Substitutions in a nanobody against Roseburia redox-active disulfide protein 2

Target, redox-active disulfide protein 2 from unclassified Roseburia: MKKELLNVKVVGRGCDKYFELLGIVQKAFHNKKQMVTIEEVNNEKEISRLGIRQMPALLVDGRMVVQGTTFETGMVMNALKEM

Starting nanobody, numbered sequentially along the chain: DVQLVESGGGLVQAGGSLRLSCAASGFTSDFNVMYWGRQAPGKGREWVSGIITYTGYIAYASSVKGRFTISRDNAKNTLYLQMNNLKPEDTALYYCVKLVFTDGDDKDYALLITYWGQGTQVTVSS

Folding the sequences together gives this model.
Amino acid sequence: MKKELLNVKVVGRGCDKYFELLGIVQKAFHNKKQMVTIEEVNNEKEISRLGIRQMPALLVDGRMVVQGTTFETGMVMNALKEM
Amino acid sequence: DVQLVESGGGLVQAGGSLRLSCAASGFTSDFNVMYWGRQAPGKGREWVSGIITYTGYIAYASSVKGRFTISRDNAKNTLYLQMNNLKPEDTALYYCVKLVFTDGDDKDYALLITYWGQGTQVTVSS
């Protein structure tokens, strides 16, 4: 069952790969009817609570989609579009 | 055909200000992700500040927050970086970067193309 509101967390500190990942997420939902909340997580307590071991990270409704800098843009966009 | 040209660098004393410009040409996308980076001699690249123009989202590296301001003039297709209260550690080659995404065409996930400017030198003397 598809959720009416999707929770997306983009985790990391300001770096080029973090900003790239954030751009991918925003582009994936650009002009889409899917309602989303995009939350940036850069607080060390919250990062630890989420169990993030490598940054940046991307979580969708609590599921880890990306962890680390090795993500491919197309893979991420396809994963997000299938939601 | 796609070109990013930075300008506005120079020599300035600590505490001073500079305004960098990045003129973009040949771009046709209406969804833009752009940022400024910098590289000091013998050091790695450092992300400085970025903007996602459609949403208006802006972010800064912690080392420049409160001192630098990113902005854009859509009519001139130009990205700006206003740098205030400059410090010797801000000395670097400053370059702009543009990420071009597909315009939503269905299968073009491989069309993320990163364009780099050649950079403009900023030197802050103590």
């Amino acid at each position: 069952m598809k959720k009416e509101l999707l929770n997306v967390k983009v985790v990391g500190r300001g770096c080029d790969k973090y900003f790239e990942l954030l751009g991918i997420v925003q582009k994936a939902f650009h002009n889409k009817k899917q309602m989303v909340t995009i939350e940036e997580v850069n607080n060390e307590k919250e990062i630890s609570r989420l169990g993030i071991r490598q940054m940046p990270a991307l979580l969708v409704d609590g599921r880890m989609v990306v962890q680390g800098t090795t993500f491919e843009t197309g893979m991420v966009m396809n994963a997000l579009k299938e939601m | 055909d796609v070109q990013l040209v930075e300008s506005g660098g120079g020599l300035v004393q600590a505490g001073g200000s500079l305004r960098l410009s990045c003129a973009a040409s040949g771009f046709t996308s209406d969804f833009n992700v752009m940022y400024w980076g910098r590289q000091a001699p013998g050091k790695g690249r450092e992300w400085v500040s970025g903007i996602i123009t459609y949403t208006g989202y802006i972010a800064y590296a912690s080392s420049v927050k409160g001192r630098f301001t990113i902005s854009r003039d859509n009519a001139k297709n130009t990205l700006y970086l206003q740098m205030n209260n400059l410090k010797p550690e801000d000395t670097a080659l400053y370059y702009c970067v543009k990420l071009v995404f597909t315009d939503g065409d269905d299968k073009d996930y491989a069309l993320l193309i990163t364009y780099w400017g050649q950079g403009t030198q900023v030197t802050v003397s103590s």

All structures and binding effects were computed, not measured, and may be mistaken.

The first design changed Gly50 to Arg in CDR2 and was predicted to bind much more weakly than the starting nanobody. Gly50 had only grazed target Phe19, and the variant could not be placed reliably on the target. There was probably too little room for a long, charged side chain.

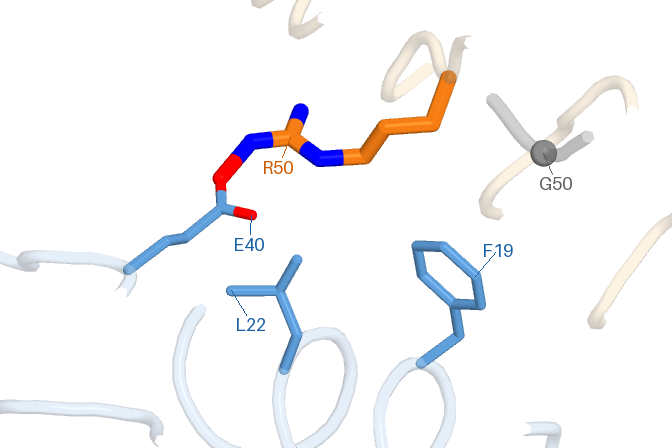
Gly50 to Arg near target Phe19, Leu22 and Glu40, with the old side chain in gray, the new one in orange and target residues in blue. Only one of the repeated predictions is pictured each time, with dashes for its possible hydrogen bonds; the text goes by what most predictions agree on, which may be fewer bonds.

Tyr35 to Asn, in CDR1, was predicted to be damaging. The tyrosine had lightly touched target Asp16 and Phe19, whereas the shorter asparagine reached only Phe19, suggesting that the ring helped fill this space.

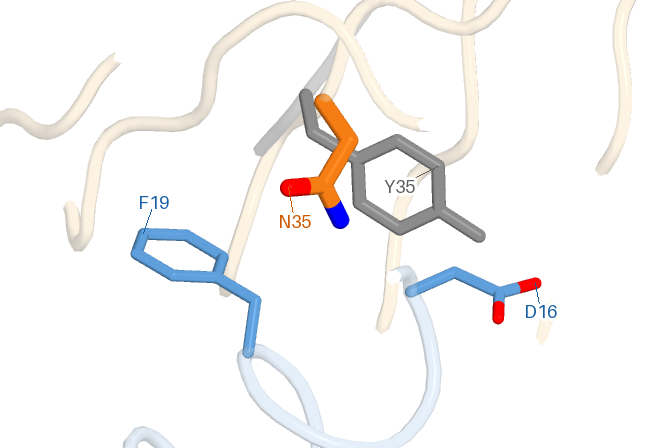
Tyr35 to Asn beside target Asp16 and Phe19.

With Thr102 to Val in CDR3, the nanobody was predicted to bind more tightly, and this became the working design. Neither residue made lasting contact with the target. Neighboring Phe101 gained contact with target Gly23, so the effect may have come indirectly through the loop's shape.

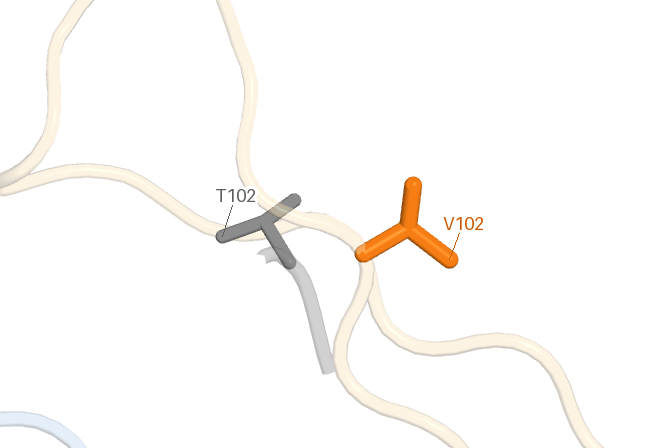
Thr102 to Val, with no target residue close enough to be drawn.

Phe31 to Glu, Tyr57 to Ala, Asp108 to His and Leu112 to Ile were together predicted to be tolerated, without improving on the working design, and were not kept. Glu31 traded aromatic packing for a salt bridge to target Lys27, while binder Asp103 lost its own bridge to that lysine. Ala57 gave up a hydrogen bond to target Glu40, Ile112 added contact with target Ile24, and His108 stayed clear of the target. Gains and losses may have canceled.

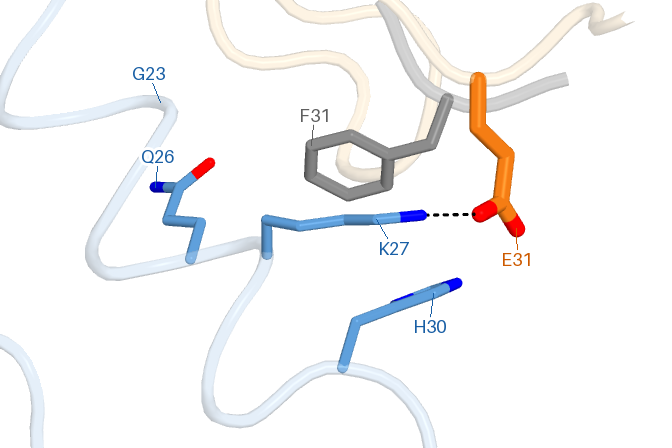
Phe31 to Glu with target Gly23, Gln26, Lys27 and His30.

A design combining Phe31 to Gly, Phe101 to Pro and Tyr109 to Gln was predicted to bind more weakly. Gly31 lost the ring's contacts with target Gln26, Lys27 and His30. Phe101 had covered target Gly23, Ile24, Lys27 and Thr73, but proline only brushed Lys27. New hydrogen bonds, including one from Gln109 to target Asn78, apparently did not offset the lost packing.

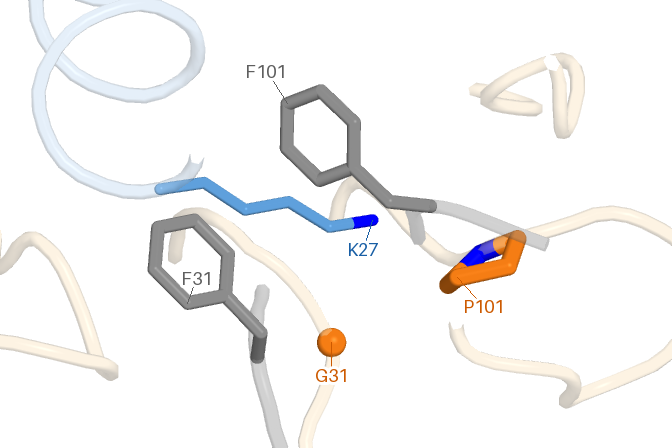
Phe101 to Pro and Phe31 to Gly near target Lys27, with the old binder laid onto the new pose.

Phe31 to Tyr alone was predicted to be damaging. The tyrosine stayed against target Lys27 and His30 and formed a hydrogen bond to His30, but lost contact with Gln26. In this background the exchange seemed unfavorable.

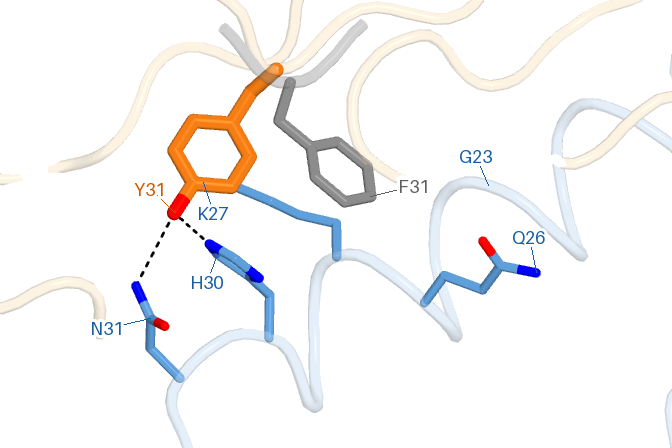
Phe31 to Tyr with target Gly23, Gln26, Lys27, His30 and Asn31.

Combining Phe31 to Tyr with Tyr57 to Pro and Leu99 to Phe gave a design predicted to bind far more weakly. No dependable complex emerged. Proline may have distorted the strand carrying Tyr57, which had met target Phe19, Leu22 and Glu40, or phenylalanine may have crowded target Glu20; the effects could not be separated.

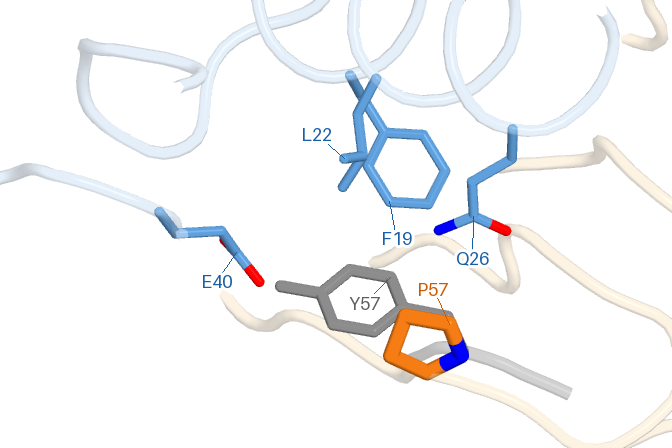
Tyr57 to Pro laid onto the earlier design's pose, with target Phe19, Leu22, Gln26 and Glu40.

Phe101 to Met was predicted to be severely damaging, leaving the binding mode uncertain. Methionine is also hydrophobic, so the result suggested that the patch around target Gly23, Ile24 and Lys27 favored a broad, rigid ring over a flexible chain.

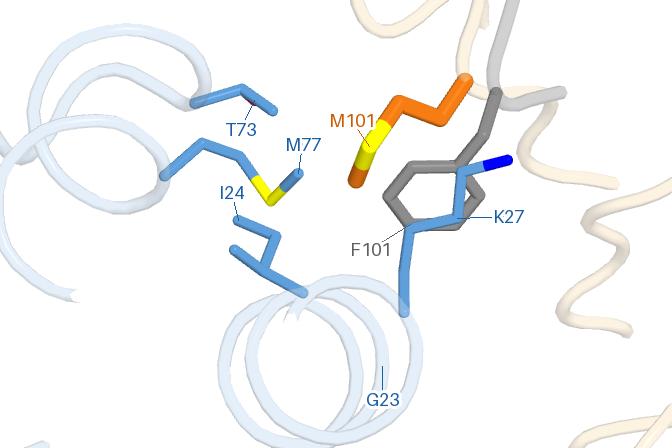
Phe101 to Met with target Gly23, Ile24, Lys27, Thr73 and Met77.

Gly50 to Arg, now in the design carrying Val102, was again predicted to bind much more weakly. The nanobody again had no well-defined placement, consistent with crowding beside target Phe19.

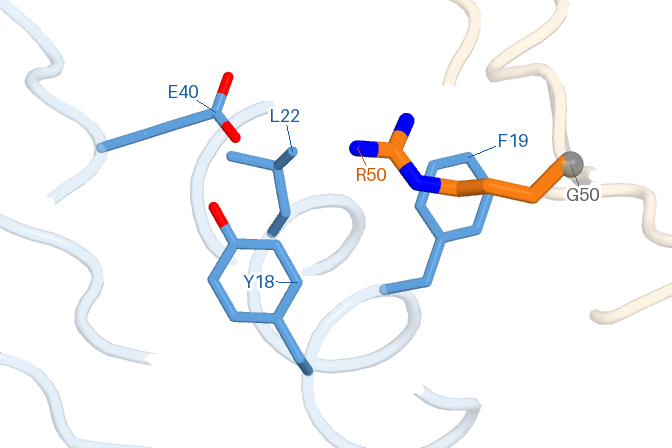
Gly50 to Arg laid onto the earlier design's pose, with target Tyr18, Phe19, Leu22 and Glu40.

The next design carried Gly50 to Glu, Tyr57 to Ser, Phe101 to Leu and Asp106 to Gly, and was predicted to bind far more weakly. Its position on the target was unresolved. Asp106 had made no stable contact, so the charge at position 50 and the loss of the interface rings were likelier causes.

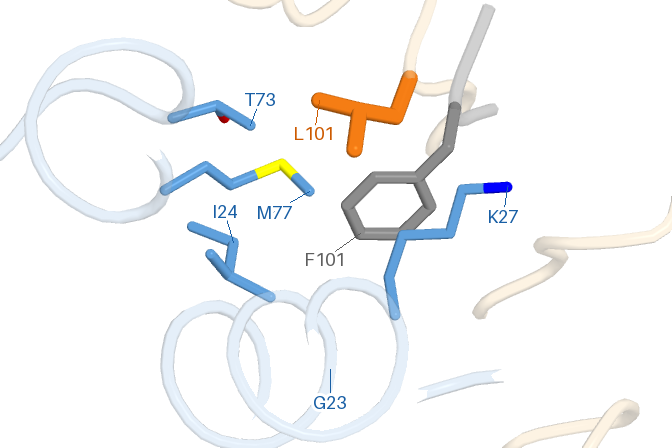
Phe101 to Leu laid onto the earlier design's pose, with target Gly23, Ile24, Lys27, Thr73 and Met77.

Ile52 to Arg, in CDR2, was predicted to be highly damaging. The isoleucine had rested against target Phe19, Leu22 and Gln26, and the variant yielded no trustworthy complex. A long, charged residue probably suited this largely nonpolar surface poorly.

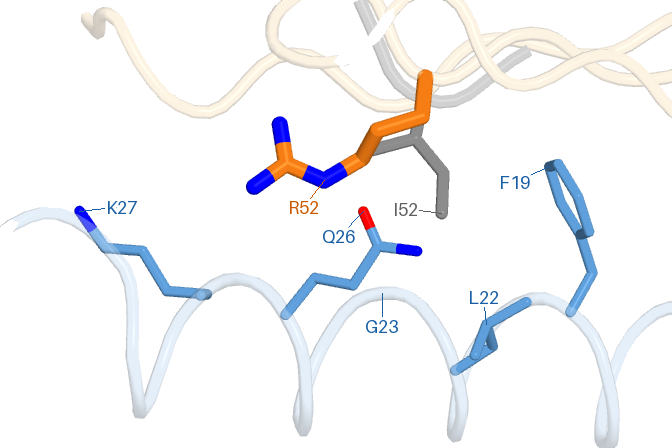
Ile52 to Arg laid onto the earlier design's pose, with target Phe19, Leu22, Gly23, Gln26 and Lys27.

Leu112 to His, in CDR3, was predicted to be advantageous and entered the working design. Packing against target Glu20 and Thr73 gave way to a hydrogen bond with Thr73. Elsewhere, binder Asp30 bonded to target His30 and binder Tyr35 settled against target Phe19, while Ala59 and Phe101 each lost some contact. The benefit may therefore have involved a wider shift of the interface.

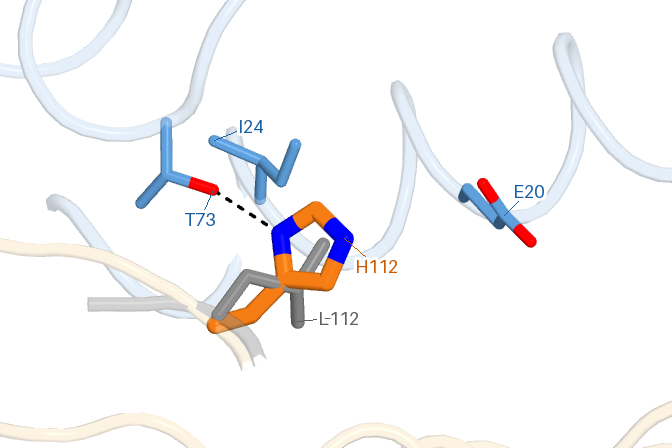
Leu112 to His with target Glu20, Ile24 and Thr73.

Phe31 to Tyr, Val33 to Ile and Tyr54 to Phe together produced a design predicted to bind more tightly, and all were carried forward. Phe54 gave up the tyrosine's hydrogen bond to target Asn31, but spread from His30 across Gln26 and Lys27 and bonded to His30 through backbone. Ile33 kept the contacts with target Phe19 and Gly23, and Tyr31 again lacked Gln26. Since Tyr31 alone had been unfavorable, the gain more plausibly came from its partners or the combination.

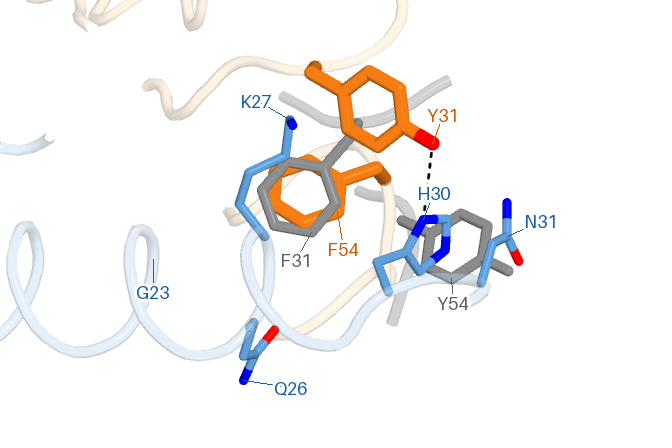
Phe31 to Tyr and Tyr54 to Phe with target Gly23, Gln26, Lys27, His30 and Asn31.

After Phe54 to Asn, the nanobody was predicted to bind much more weakly. Asparagine still touched and hydrogen-bonded to target His30 but no longer covered Gln26 or Lys27, and binder Ile52 lost contact with target Gly23. The ring's breadth appeared to matter more than a polar side chain.

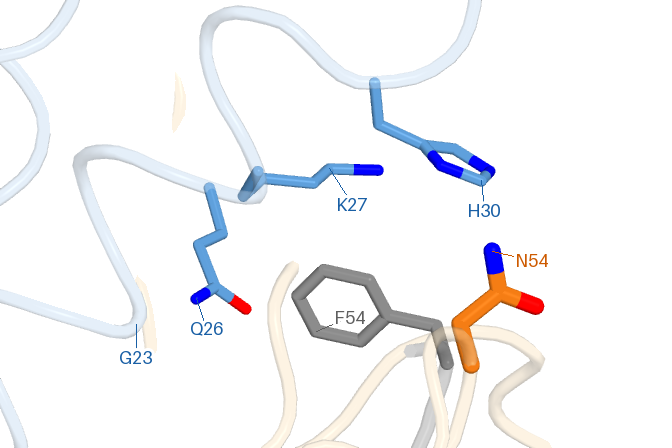
Phe54 to Asn with target Gly23, Gln26, Lys27 and His30.

Tyr57 to His, Lys107 to Asp, Ala110 to Thr and His112 to Leu were jointly predicted to be advantageous, giving a new working design. His57 lost contact with target Phe19 but kept Leu22 and the hydrogen bond to Glu40. Asp107 made a backbone hydrogen bond with target Lys81, whose charge may also have favored an acidic neighbor. Thr110 stayed against target Met77 without the earlier backbone bond to Gly74, and the restored Leu112 met target Glu20, Ile24 and Thr73. No single substitution could be credited.

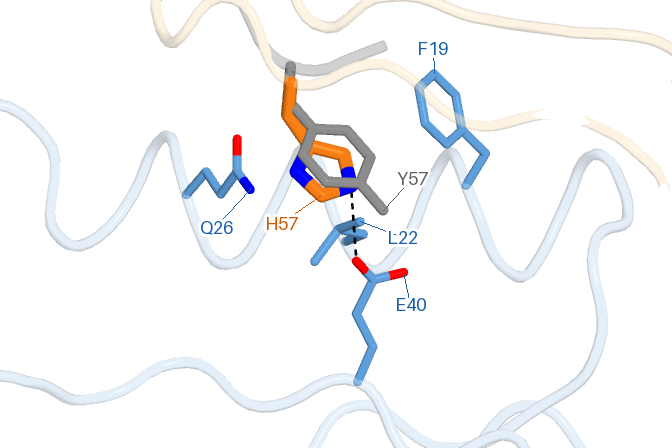
Tyr57 to His with target Phe19, Leu22, Gln26 and Glu40.

A design with Gly50 to Pro, Leu99 to Lys and Phe101 to Val was predicted to bind far more weakly. It could not be positioned with any certainty, so no salt bridge from Lys99 to target Glu20 could be inferred. Like every earlier replacement of Gly50 or Phe101, these accompanied a predicted loss.

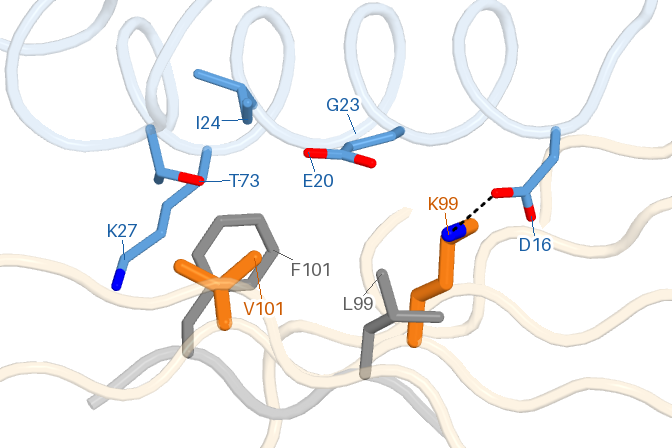
Phe101 to Val and Leu99 to Lys with target Asp16, Glu20, Gly23, Ile24, Lys27 and Thr73.

Ile52 to Leu was predicted to be severely damaging. Leucine retained target Phe19, Leu22 and Gly23 and added Gln26, so the contacts did not explain the result. Isoleucine's branching near the backbone may have suited the local structure better.

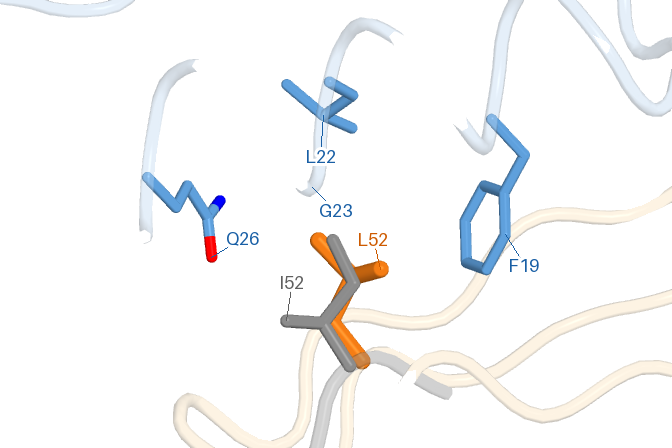
Ile52 to Leu with target Phe19, Leu22, Gly23 and Gln26.

The best design was the last working design, which differed from the start by Tyr31, Ile33, Phe54, His57, Val102, Asp107 and Thr110. It had a confidently modeled interface and was predicted to bind much more tightly than the starting nanobody.

Final sequence: DVQLVESGGGLVQAGGSLRLSCAASGFTSDYNIMYWGRQAPGKGREWVSGIITFTGHIAYASSVKGRFTISRDNAKNTLYLQMNNLKPEDTALYYCVKLVFVDGDDDDYTLLITYWGQGTQVTVSS

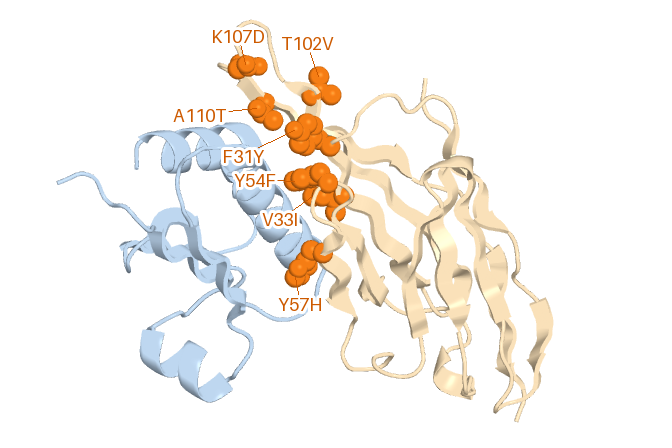
The final complex, with the target in pale blue, the binder in pale orange and side chains that differ from the start as orange spheres.

Overall, the predictions favored close, largely nonpolar coverage of the target helix from Asp16 to Lys27. Binder Ile33, Ile52, Ala59 and framework Trp47 surrounded target Phe19, with Tyr35 against Asp16 and Leu99 and Leu112 against Glu20. Aromatic rings were preferred at binder position 101, over target Gly23, Ile24 and Lys27, and at position 54, over Gln26, Lys27 and His30. Polar partners complemented this core: binder Thr55 with target Gln26, His57 with Glu40, Asp103 with Lys27 and Asp107 with Lys81. Preferences at binder positions 31, 57 and 112 were less strict or depended on accompanying substitutions, and valine was favored at 102 despite lying off the interface. The predictions argued against replacing Gly50, shortening Tyr35, removing the rings at 54 or 101, and exchanging Ile52, even for leucine.